# Mutating a minibinder against a bacterial universal stress protein

The target is a bacterial universal stress protein: MYNTILVPLDGSKRAEVILSHAIELAKKFAAKVILLEAVEQKLVYTGDLEVSAVIKKDEELASQLNTAESYLKSIKEKLEQQGVQTITRVMQGPPVEAIITIAKDENADLIALASHGRTGLARVFYGSVAAGVLQQADRPLLIIRAGNL

The minibinder starts as: MFAFAVEFTYRNKKTGGIFFIEVFPPAPYDPEEEKRIVEDFLKNLMSDEYDNELLGEVKIREVEQ

In silico complex, binder last:
């Protein structure tokens, strides 16, 4: 059913929930996993000077990209030890755009996301990334969350 | 665009963890794709090998566009 599964991660514990499900699906379908982290720059205000924020932004971006690469590499190694073919991608830019772009480029047939949706209310709330992907994706989307009932 | 979601809730019997899963196939609604998703997820996630237990029934929900 699925040959290529895109798994966006942000380094959070919630993303580990997705990883366990992605591993199970990948093993059952003999699917390849694409691990993706999008690194977005955030303005850091130190007083009123945006010039200082720009300089710190360049140094922090390089550090964030290196951290994302190391994080995804460590996960790739674990997945490959379990027999799951894994590719890592780190992209600079907004997460929703990165997810849609990589899904097309890698021919992903499933996108799997973690969410902080609230169940038990009249409706489910999604984080901004999941909501954006729901509006734009042209392929199946799997949303997973862990909960205490 | 999505027109429906297939919803699963399950417990991992070893850890006690509870997980909520939603699968959003692209529009338009296709009952054969719904059946395929339900069968594949139940078969692959609810097997004794993974110690997962379905809680309640699988639900189908309309997604507002």

Every binding outcome here is judged from predicted structures, so structures and outcomes alike are computed rather than measured.

## F20->Y

Does F20->Y do anything to predicted binding at all? Yes, it weakens it greatly. In the binder's second strand, F20 makes a backbone hydrogen bond with target R145 and rests against R145 and G147. The mutant cannot be placed reliably on the target, so the cause is uncertain, though the added hydroxyl may be hard to accommodate.

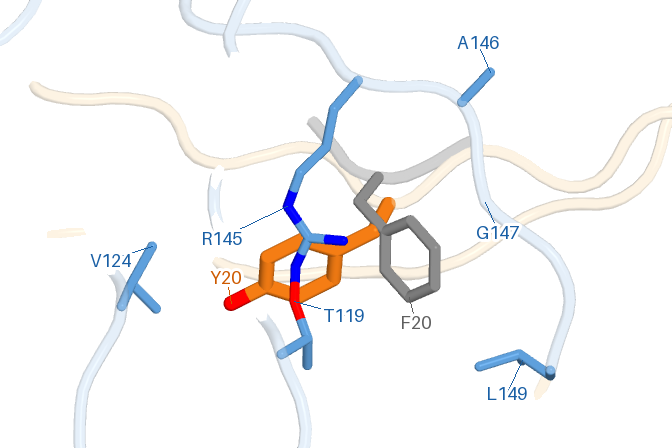
F20->Y laid onto the parent's pose, with the old side chain gray, the new one orange, and target residues, including R145 and G147, blue. Dashes in these pictures mark polar contacts in a single prediction; the discussion ignores those that don't recur across predictions.

## I18->Q

Does the I18->Q mutant gain or lose affinity compared with the parent sequence? It is predicted to lose affinity. Binder I18, on the same strand, hydrogen-bonds to target G147 through its backbone. Glutamine could make that bond too, yet no dependable bound structure emerges. Perhaps the branched isoleucine is better at holding the strand in shape.

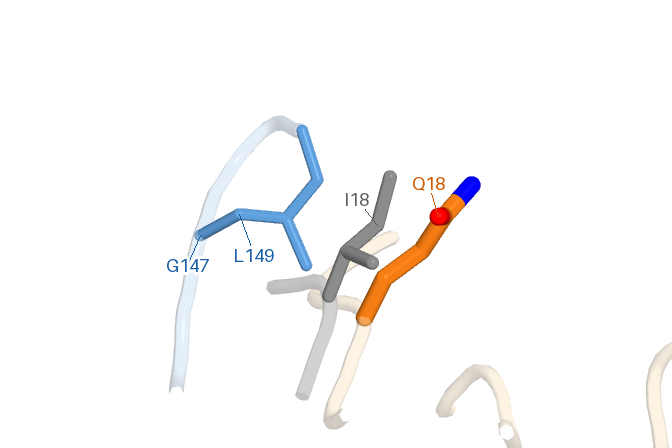
I18->Q beside target G147 and L149.

## F2->W

Is F2->W predicted to strengthen or weaken binding? It is predicted to weaken it. F2 sits in a binder loop against the nonpolar target residues L134, A137 and L141. The mutant's placement is too uncertain to read contacts from, but tryptophan may be too bulky for this patch.

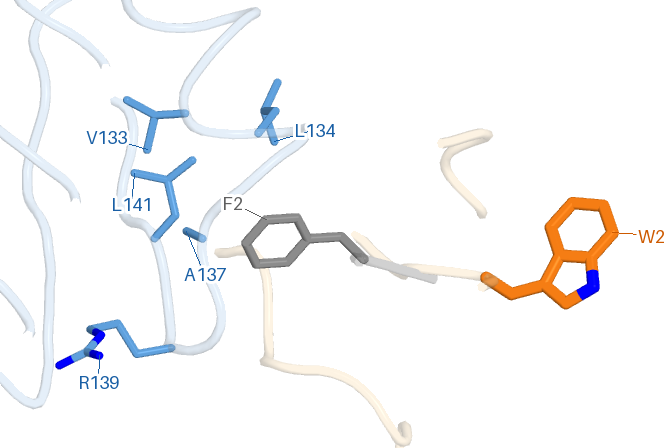
F2->W laid onto the parent's pose, near target L134, A137 and L141.

## I21->G

Will I21->G let the binder engage the target more strongly? Yes, far more strongly in the prediction. I21, in the binder's second strand, presses on target L142 and I144, whereas glycine only grazes I143 and I144. Meanwhile, binder F8 gains contact with L142 and I144. Binder F2 also trades target A137 for R139, while binder F19 and P26 lose target H21 and D138, respectively.

Removing a hydrophobic side chain usually costs packing. Here the isoleucine may have been in the way, keeping an aromatic neighbor off the target's strand. This mutant becomes the parent sequence.

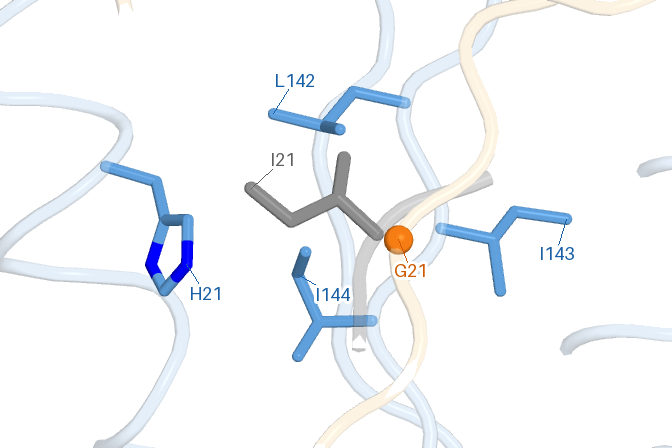
I21->G facing target H21, L142, I143 and I144.

## Y50->N

Is this binder improved by Y50->N? It appears not; predicted binding worsens sharply. From a binder loop, Y50 lies against S20 and E24 on a target helix and hydrogen-bonds to E24. The shorter asparagine hardly reaches E24.

Elsewhere, binder N44 loses its hydrogen bond to target E24, binder E22 loses its salt bridge with target R145, and binder P26 replaces F2 against target R139. The penalty may reflect these wider shifts in this particular parent more than the missing ring itself.

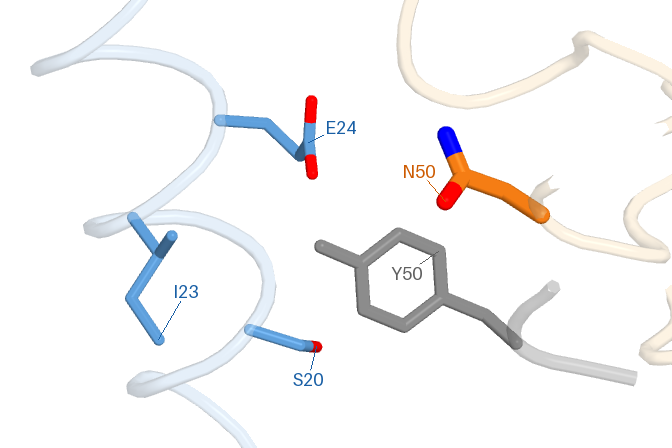
Y50->N next to target S20, I23 and E24.

## F41->Y

Does F41->Y have any effect on predicted binding? Yes, it strengthens it. F41, in the binder's first helix, contacts target H21, E24 and L25. Tyrosine keeps the packing on H21 and L25 and adds a hydrogen bond to H21. Binder F8 also picks up target H21, while binder V23 takes its place on target L142.

The likely benefit is that tyrosine suits a mixed surface, offering a ring to the leucine and a polar partner to the histidine. The mutation joins I21->G in the parent sequence.

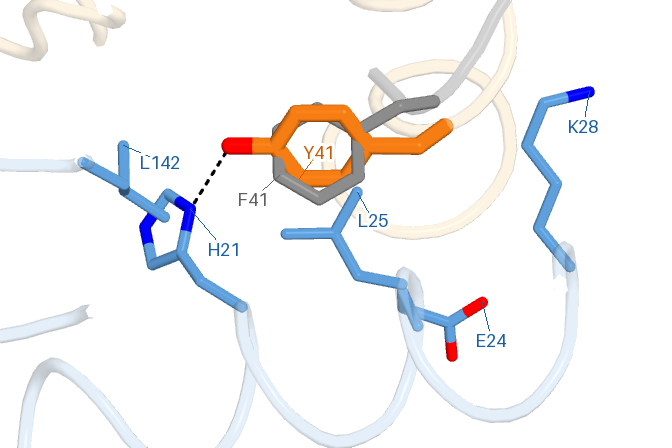
F41->Y among target H21, E24, L25, K28 and L142.

## Y50->H

Does the Y50->H mutant gain or lose affinity? Neither; predicted affinity is conserved. Histidine gives up tyrosine's packing on target S20 and its hydrogen bond to E24, which it only brushes, while binder E22 gains packing on target Y126. The tyrosine's contacts seem dispensable in this parent, but with nothing gained, Y50 stays.

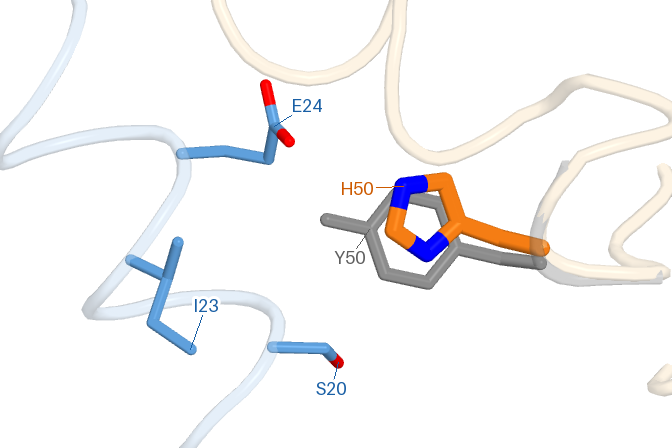
Y50->H alongside target S20, I23 and E24.

## F19->E

Is F19->E expected to strengthen or weaken binding? Neither; predicted binding stays about the same. F19, in the binder's second strand, touches target V17, I144 and A146. Glutamate keeps only I144 but forms a salt bridge with target R14, and packing on target G147 passes from binder F20 to I18. The new charge pair plausibly offsets the lost hydrophobic contact.

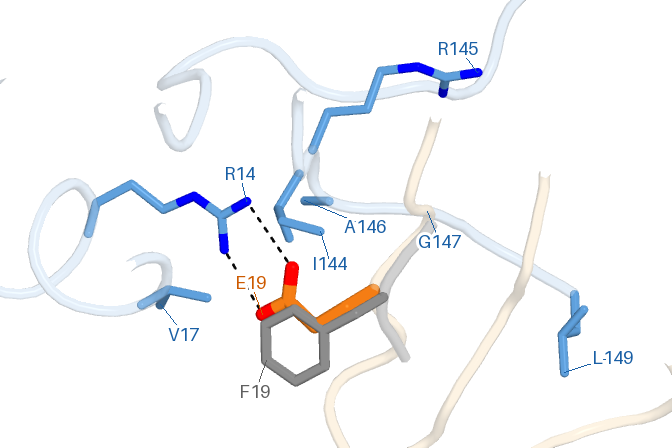
F19->E with target residues including R14, V17, I144 and A146.

## F20->T

Will F20->T give the binder a stronger hold? No, it is predicted to bind about as strongly. Threonine retains the backbone hydrogen bond with target R145 and leans on that residue, whereas this parent's phenylalanine leans on G147. A ring appears unnecessary here, perhaps because a small residue that favors strands preserves the backbone pairing just as well.

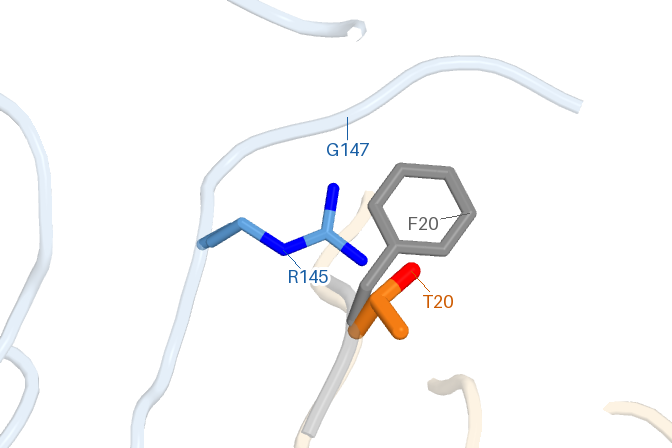
F20->T beside target R145 and G147.

## I37->V

Is the binder improved by I37->V? It appears not; predicted binding hardly changes. I37, in the binder's first helix, contacts target M1 and F29. Valine, one carbon smaller, keeps F29 and loses M1, which suggests that reaching the target's first residue adds little.

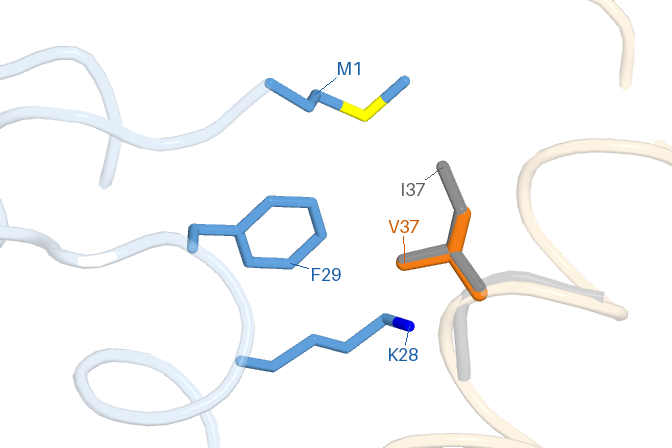
I37->V near target M1, K28 and F29.

## F24->L

Does F24->L do anything to binding? Not really, it is predicted to be neutral. F24, in the binder's second strand, nestles against target L134, L141 and I143. Leucine loses that packing but keeps the backbone hydrogen bond with L141. New contacts may compensate, as binder E22 settles against target Y126 and binder P25 and Y29 meet target P140.

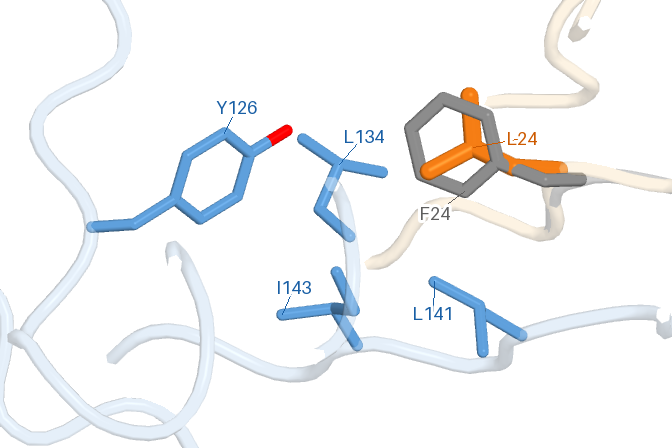
F24->L among target Y126, L134, L141 and I143.

## E22->D

Does E22->D raise or lower affinity relative to the parent sequence? Neither; computed affinity holds steady. Like glutamate, aspartate in this binder strand position hydrogen-bonds to target Y126 and pairs with the backbone of I143. It also gains a salt bridge with target R145. Charge pairs compete with water, which may be why this one brings no clear benefit.

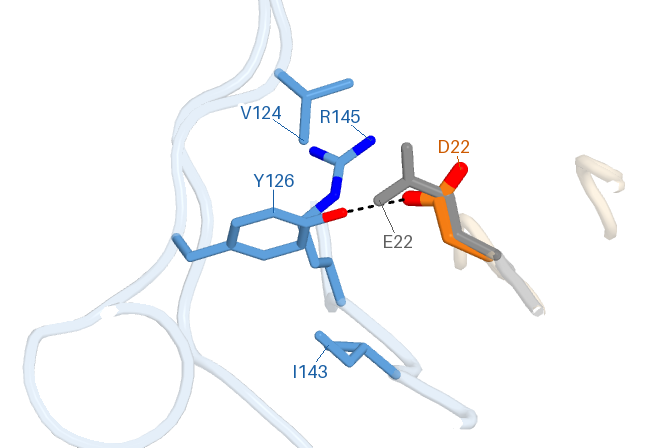
E22->D with target V124, Y126, I143 and R145.

## P25->L

Is P25->L predicted to strengthen or weaken binding? It is predicted to strengthen it. At the end of the binder's second strand, proline only skims target P140. Leucine packs against it, and binder Y29 joins in, although binder F24 loses its packing on target L141.

A longer nonpolar side chain probably covers the target's proline ring better, and freeing the binder's backbone from proline's constraint may help too. The parent sequence now carries I21->G, F41->Y and P25->L.

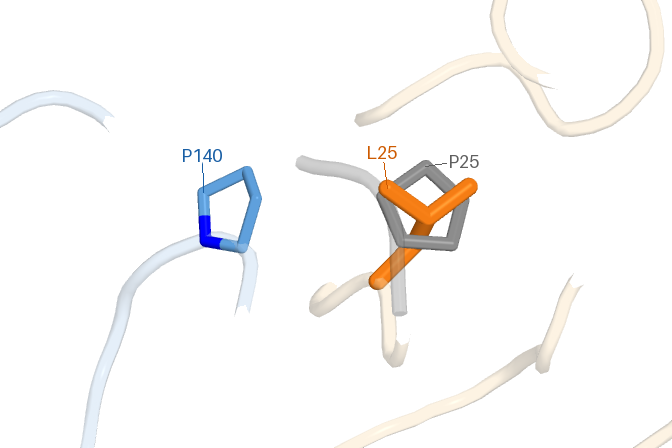
P25->L opposite target P140.

## Y50->N in the current parent

Will Y50->N let this version of the binder engage more strongly? No, about as strongly, according to the prediction. Tyrosine's packing on target S20 and E24 and its hydrogen bond to E24 disappear, and asparagine makes no lasting contact.

The same mutation was very costly earlier, but this time no other contacts go with it. One reading is that binder Y41 and L25 steady the interface enough to make Y50 optional. The parent sequence keeps its tyrosine.

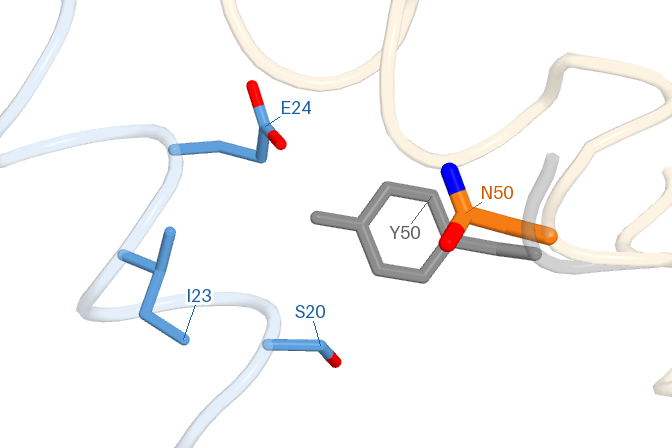
Y50->N near target S20, I23 and E24.

## L25->M

Does L25->M improve the binder? Apparently not; modelled binding is much the same. Methionine at binder position 25 rests on target P140 as leucine does, while neighboring P26 loses contact with target D138. Either nonpolar side chain seems long enough to do the job.

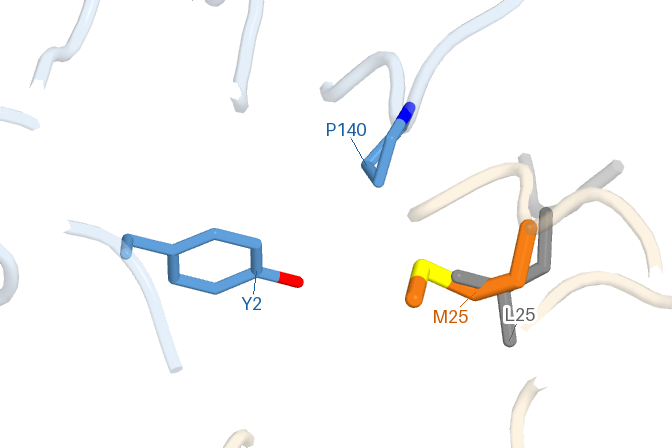
Binder L25->M beside target Y2 and P140.

## E33->D

Does E33->D affect binding at all? Not really, the prediction is neutral. E33, in the binder's first helix, has only a glancing contact with target M1, and the shorter aspartate has no consistent partner on the target. There is probably little to lose at this edge of the interface.

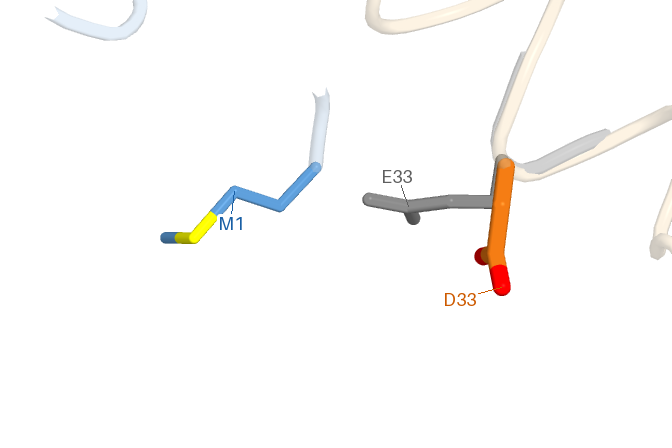
E33->D near target M1.

## V23->T

Does the V23->T mutant gain or lose affinity? Neither; its predicted affinity is close to the parent's. V23, in the binder's second strand, sits against target L142. Threonine swaps a methyl for a hydroxyl and only lightly touches target Y2, L141 and L142, while binder E33 gains contact with target M1. Its similar branched shape may maintain the strand despite the looser packing.

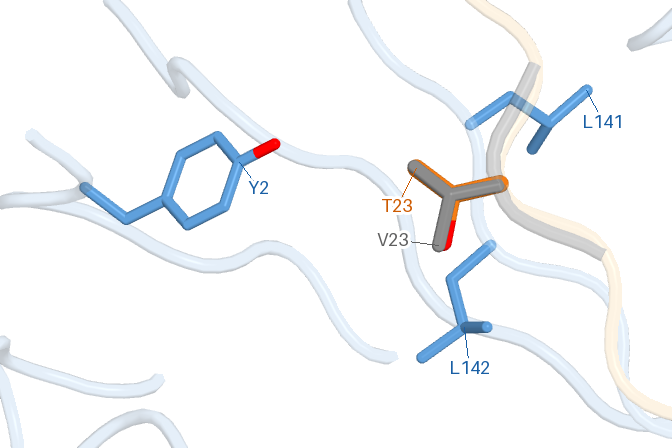
V23->T facing target Y2, L141 and L142.

## E22->D in the current parent

Is E22->D predicted to strengthen or weaken binding in this parent? Neither; it stays about the same. This time aspartate loses glutamate's hydrogen bond to target Y126 and its salt bridge with R145, keeping only the backbone bond with I143. Since the mutation is neutral whether the salt bridge comes or goes, these side-chain interactions seem to contribute little.

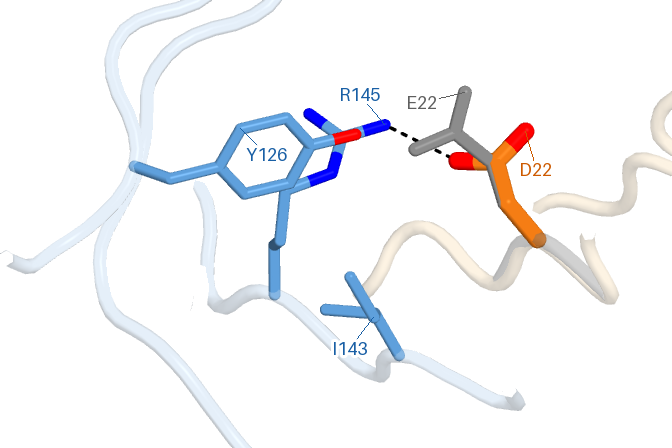
E22->D alongside target Y126, I143 and R145.

## F2->M

Will F2->M make the binder grip more tightly? No, it is expected to bind about as tightly. Methionine covers target L134, A137 and L141 just as phenylalanine does. Together with the tryptophan result, this suggests that the patch suits a moderately large hydrophobic side chain, aromatic or not.

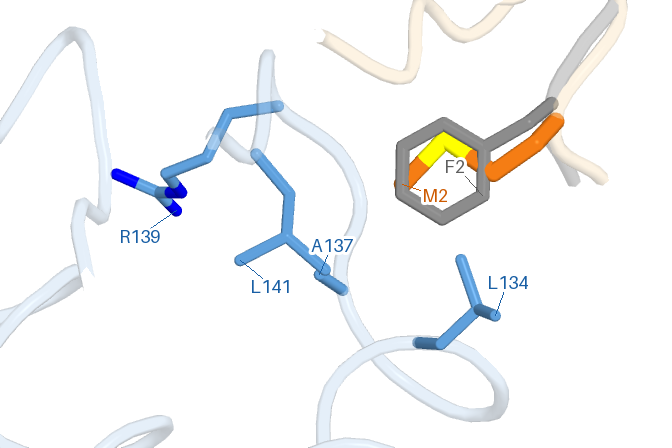
F2->M among target L134, A137, R139 and L141.

## I21->G, P25->L and F41->Y together

The best design in the series carries these three mutations and none of the neutral ones. Its interface is modelled with confidence, and it is predicted to bind far better than the starting design.

Its sequence is: MFAFAVEFTYRNKKTGGIFFGEVFLPAPYDPEEEKRIVEDYLKNLMSDEYDNELLGEVKIREVEQ

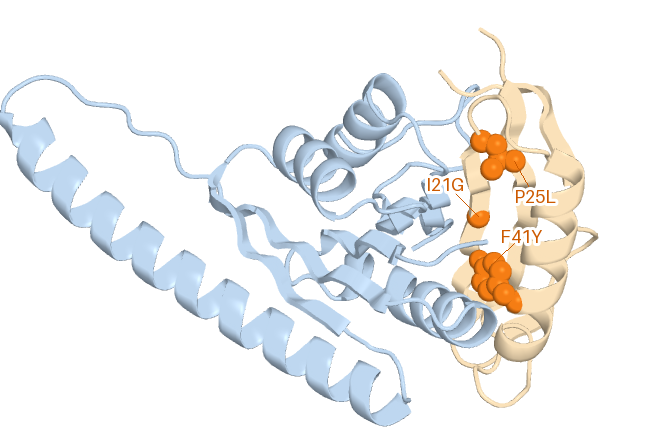
The whole final complex, with the target pale blue, the binder pale orange and the side chains that differ from the start as orange spheres.

## What this target wants from a binder

The predictions favor a binder strand that pairs with the target's last strand and the loop beyond it, through backbone hydrogen bonds from binder positions 18, 20, 22 and 24 to target G147, R145, I143 and L141. Along it, they strongly prefer glycine to isoleucine at 21, apparently leaving room for binder F8, and they favor leucine or methionine at 25 to cover target P140.

Around that strand, they favor phenylalanine or methionine at binder position 2, against target L134, A137 and L141, and tyrosine at 41, where it can hydrogen-bond to target H21 and rest on target L25. Binder positions 19, 22, 23, 24, 33 and 37 each tolerate the one substitution tried, and added salt bridges bring no clear predicted gain.

The binder residues to avoid, by these predictions, are tryptophan at 2, glutamine in place of isoleucine at 18, and especially tyrosine at 20, where phenylalanine or threonine serves. Tyrosine is the safer choice at 50, facing target S20 and E24, because asparagine there is tolerated with binder Y41 and L25 in place but is very costly in the parent that lacks them.